Q: The target is a SPOR domain-containing protein from Desulfovibrionaceae.

Target sequence: MPERPRWWVLALGGPYDPDDFDQREAVRVRLRQELLLQAIVPDEYVWVWDEENRAQLVLRVCPTRAAAESYAAYLTGRGVEVRVCRMQRE

Starting antibody Fv: VH: QVQLVQSGAEVKKPGSSVKVSCKASGGSFDKSAASWVRQAPGQGLEYLGWILLGFGTTKYNEKFKGRVTITADKSTSTAYMELSSLRSEDTAVYYCARIIIDDSNEGGLNEYWGQGTMVTVSS VL: DVVMTQSPLSLPVTLGQPASISCRSSQSVQFGAGDIYLYWFQQRPGQSPRRLIYKASNLDSGVPDRFSGSGSGTDFTLKISRVEAEDVGVYYCMQDYKFPPTFGQGTKLEIK

A: All structures and binding effects described here are computed predictions rather than measurements.

Q: Numbering each chain sequentially, the first trial is heavy I101->V in CDR-H3, where isoleucine packs against target Q33, L36 and L37. What happens?

A: The swap is predicted to impair binding, so the starting design remains the template, the best so far. No reliable pose emerges, but valine is a carbon shorter and may not reach that helical patch as well.

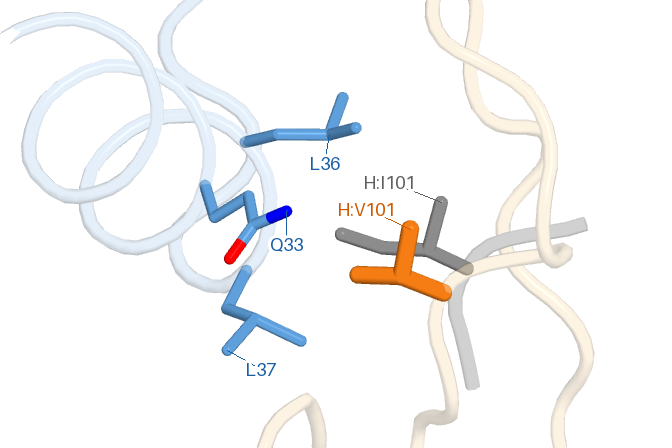
Heavy I101->V, with the old side chain gray, the new one orange and target Q33, L36 and L37 blue. Dashes in these pictures mark polar contacts in a single prediction; the text goes by what most predictions agree on, which may be fewer bonds.

Q: What about heavy I101->Y, facing the same target residues?

A: It comes out behind in the prediction, again without a trustworthy pose. Since smaller and larger side chains both lose, the site probably suits isoleucine's size and shape.

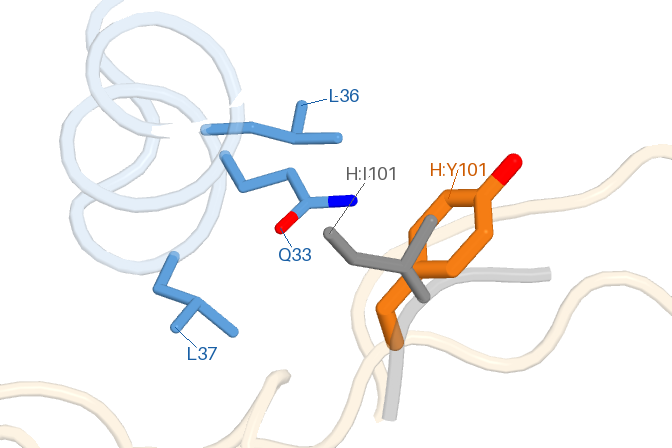
Heavy I101->Y beside target Q33, L36 and L37.

Q: And heavy W50->L + heavy I101->Y? The CDR-H2 tryptophan only grazes target Q38.

A: The pair scores below the template and cannot be placed with confidence. Shrinking heavy W50 does not rescue the tyrosine, though its separate effect is unknown.

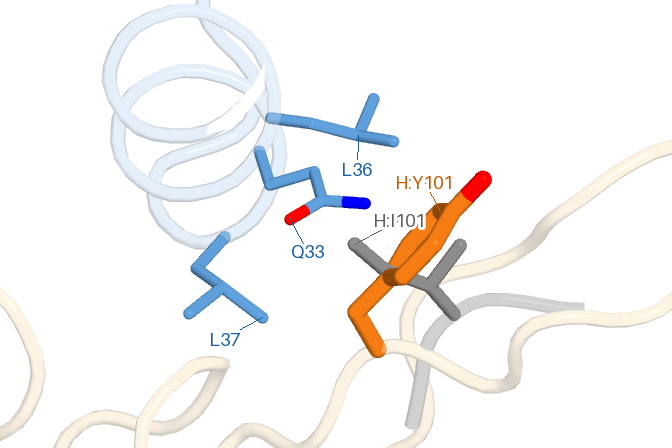
Heavy I101->Y from the paired swap, with target Q33, L36 and L37.

Q: Light Y97, in CDR-L3, rests against target Y74. How does light Y97->R fare?

A: Predicted binding is about unchanged, and the template stays. Arginine also lies against target Y74, suggesting that its long side chain can stand in for the ring.

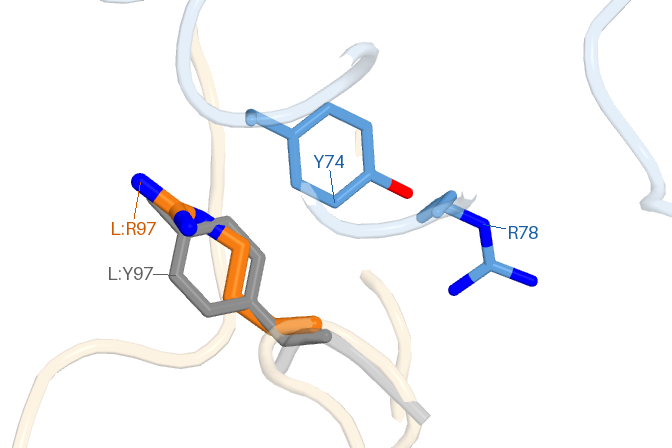
Light Y97->R near target Y74 and R78.

Q: Take heavy L109->M + light Y97->R. The CDR-H3 leucine touches target L36, and the tyrosine target Y74.

A: This scores level with the template and is not kept. Methionine reaches target L36 and A39, arginine retains target Y74, and heavy A33 meets target L37. A flexible hydrophobic chain seems tolerated at heavy 109, but the added contacts bring no clear gain.

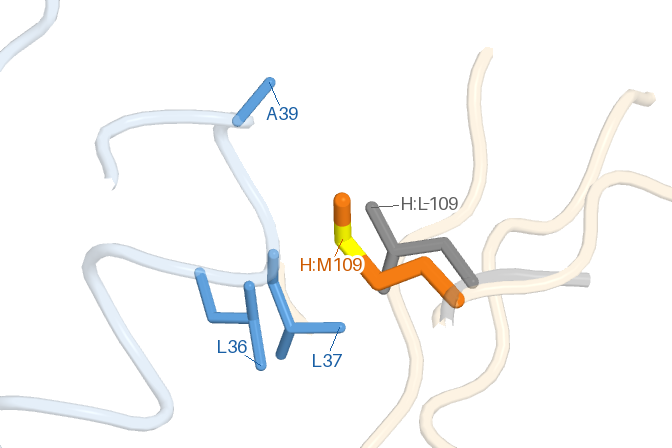
Heavy L109->M with target L36, L37 and A39.

Q: Light Y37, in CDR-L1, packs against target Y74 and hydrogen-bonds to it. What does light Y37->F do?

A: It is predicted to improve binding and becomes the template. Phenylalanine gives up the hydrogen bond but packs against target Y74 and R78. Elsewhere, heavy K59 loses its bond to the target G77 backbone, and heavy L109 leaves target L36. Perhaps the ring's new fit outweighs those losses.

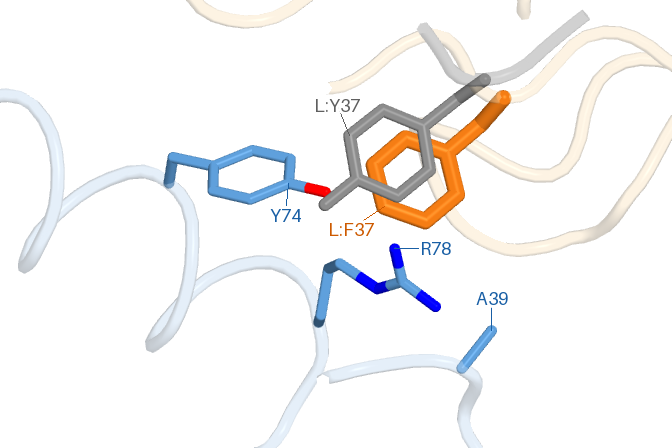
Light Y37->F among target A39, Y74 and R78.

Q: Next is heavy A33->V in CDR-H1, where alanine just brushes target L37.

A: By the model, this variant is far less likely to bind, and it is dropped. There is no dependable pose to inspect, but the space beside target L37 may be too tight for a branched side chain.

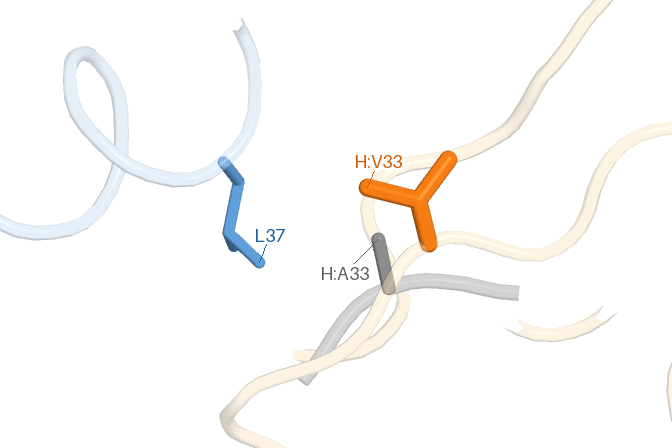
Heavy A33->V next to target L37.

Q: How about heavy L52->K + light F31->L? The CDR-H2 leucine contacts target E34 and L37, and the CDR-L1 phenylalanine covers target S70, Y71 and Y74.

A: The prediction is roughly a tie, so neither swap is kept. Lysine forms a salt bridge with target E34 and packs against it and Q38, while the new leucine holds target Y71 and Y74 but loses S70. Other contacts shift too. A gain may offset a loss, or both swaps may be neutral.

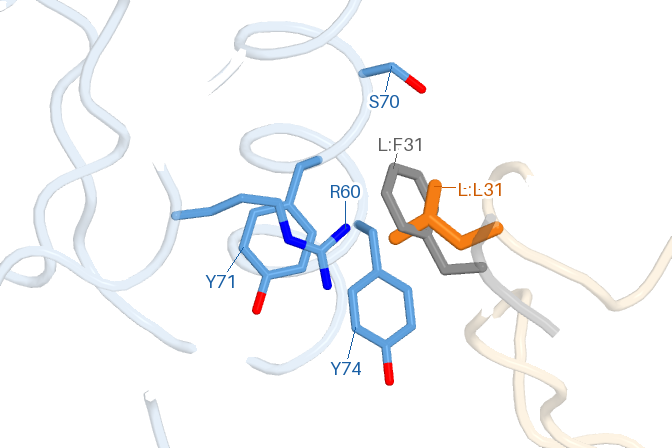
Light F31->L with target R60, S70, Y71 and Y74.

Q: Consider heavy G108->V + light F37->R. The CDR-H3 glycine has no lasting target contact, and the phenylalanine lies against target Y74 and R78.

A: The pair outperforms the template in silico, and both swaps carry forward. Arginine hydrogen-bonds to target Y74 and the backbone of Q38 and A39, and packs against A39 and R78. Light D35 trades its salt bridge with target R60 for a hydrogen bond to target Y74, heavy E106 gains target L36, and light K55 loses its bond to the target A39 backbone.

Arginine suits the exposed carbonyls typical of a helix end, which may outweigh the like charge of target R78 nearby. Valine makes no steady contact but could shape its loop, so neither swap earns the credit alone.

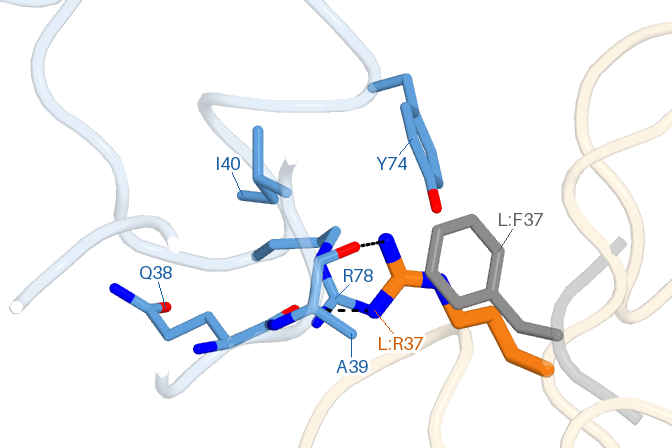
Light F37->R among target Q38, A39, I40, Y74 and R78.

Q: Heavy L109 now sits against target L37 and A39. What follows from heavy L109->I?

A: It scores below the template and is set aside. Isoleucine touches target L36 instead, heavy E106 loses that residue, and heavy K31 picks up target Q33. Branching nearer the backbone may alter how the loop sits.

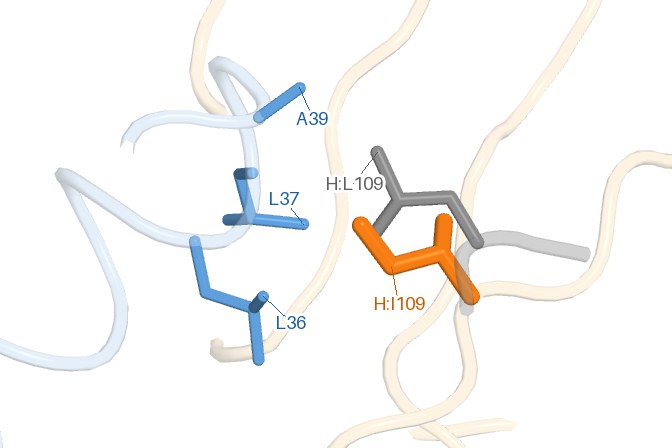
Heavy L109->I beside target L36, L37 and A39.

Q: And light F31->W, replacing the ring that covers target S70, Y71 and Y74?

A: Modelled binding hardly moves, and the template stands. Tryptophan keeps that packing and adds a hydrogen bond to target S70, which may merely replace a bond to water.

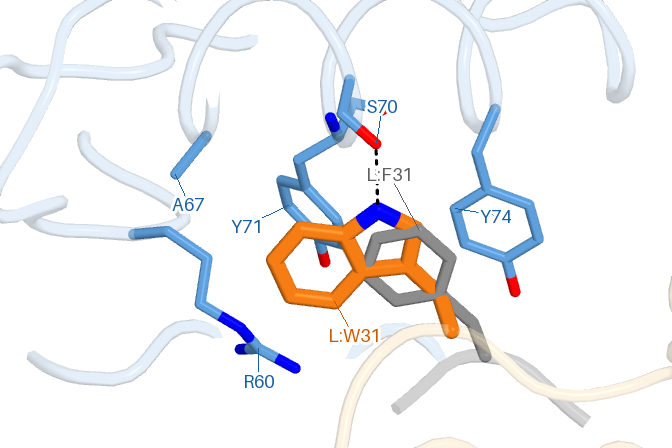
Light F31->W with target R60, A67, S70, Y71 and Y74.

Q: What of heavy S32->Y + heavy F55->M? The CDR-H1 serine scarcely reaches target L37, while the CDR-H2 phenylalanine leans on target R30 and E34.

A: The pair comes out far behind in the prediction, with no credible pose. Tyrosine might crowd its loop, or methionine might lack the flat surface the target helix favors. This trial cannot separate the two.

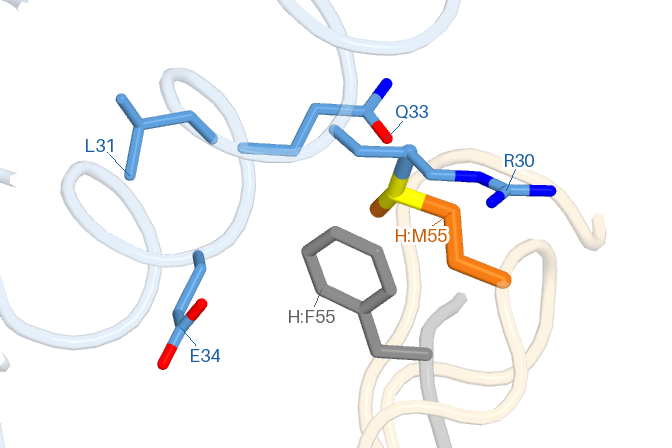
Heavy F55->M near target R30, L31, Q33 and E34.

Q: Back at the leucine touching target L37 and A39, how does heavy L109->Y do?

A: It underperforms in silico, so leucine stays. Tyrosine retains only target A39, and heavy K59 loses a hydrogen bond to the target R78 backbone. A rigid ring probably fits less readily than leucine or methionine.

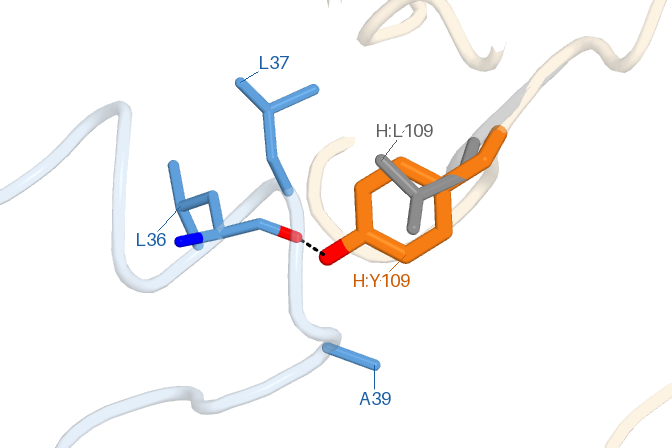
Heavy L109->Y with target L36, L37 and A39.

Q: Heavy K59->D changes that CDR-H2 lysine bonded to the target R78 backbone. What is the effect?

A: The swap is predicted to impair binding and is not kept. Aspartate finds no stable target contact, plausibly because it is short and cannot donate a hydrogen bond to a backbone carbonyl.

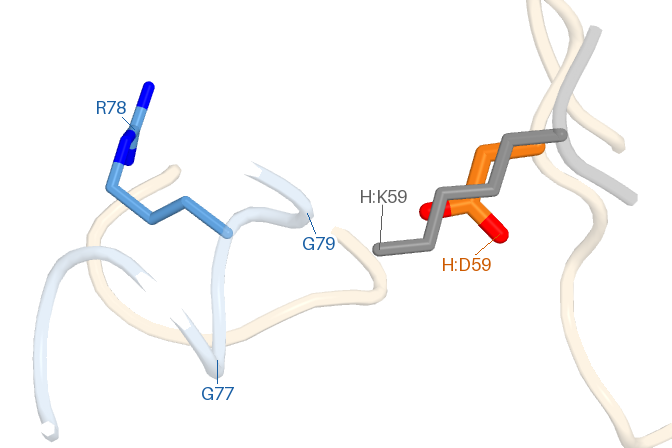
Heavy K59->D near target G77, R78 and G79.

Q: Light D96, in CDR-L3, forms a salt bridge with target R78 and also hydrogen-bonds to it through its own backbone. What about light D96->T?

A: It comes out ahead in the prediction and becomes the template. Threonine keeps the backbone bond without the salt bridge. The heavy chain also shifts: its D30 backbone bonds to target Q33, its W50 meets target L37, and its L52 moves from target L37 to Q33. Heavy F55 loses target E34, and heavy I101 loses target L37. The local contacts do not explain the gain, though this wider resettling might.

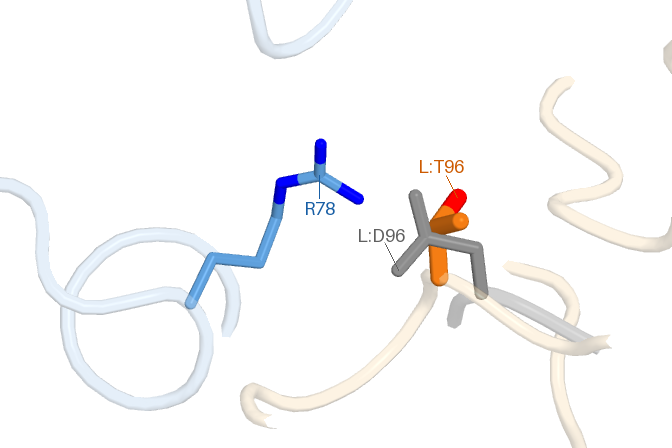
Light D96->T beside target R78.

Q: Which design ranks highest overall?

A: The one carrying heavy G108->V + light Y37->R + light D96->T. It scores far above the start, with moderate confidence in its predicted interface.

Its sequence: VH: QVQLVQSGAEVKKPGSSVKVSCKASGGSFDKSAASWVRQAPGQGLEYLGWILLGFGTTKYNEKFKGRVTITADKSTSTAYMELSSLRSEDTAVYYCARIIIDDSNEGVLNEYWGQGTMVTVSS VL: DVVMTQSPLSLPVTLGQPASISCRSSQSVQFGAGDIRLYWFQQRPGQSPRRLIYKASNLDSGVPDRFSGSGSGTDFTLKISRVEAEDVGVYYCMQTYKFPPTFGQGTKLEIK

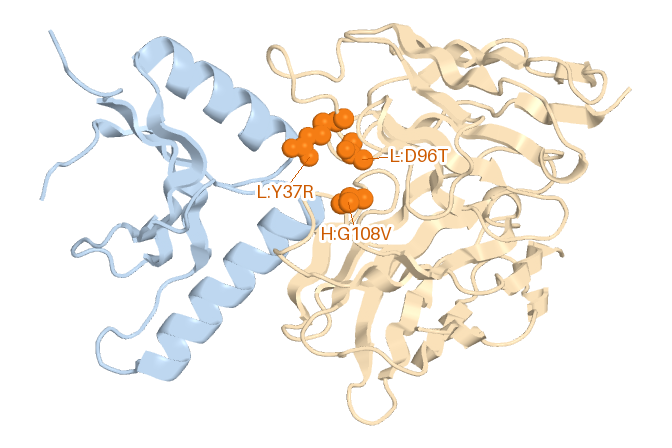
The whole final complex, with the target pale blue, the binder pale orange and side chains that differ from the start as orange spheres.

Q: What does this target want from a binder?

A: The predictions favor closely fitted hydrophobic side chains along the target helix bearing Q33, L36 and L37: isoleucine at heavy 101, small alanine at heavy 33, and leucine or perhaps methionine nearby at heavy 109. Heavy W50, L52, F55 and I99 also line that helix, and heavy D103 pairs with target R32, though no trial isolates them.

Around target Y74 and R78, they favor arginine at light 37, accompanied by valine at heavy 108, along with threonine over aspartate at light 96 and lysine over aspartate at heavy 59. Light 31 and 97 appear more permissive, accepting other sizeable side chains that still cover target Y74.

They argue against valine or tyrosine at heavy 101, valine at heavy 33, isoleucine or tyrosine at heavy 109, and heavy S32->Y + heavy F55->M. An extra salt bridge or hydrogen bond does not by itself ensure better predicted binding.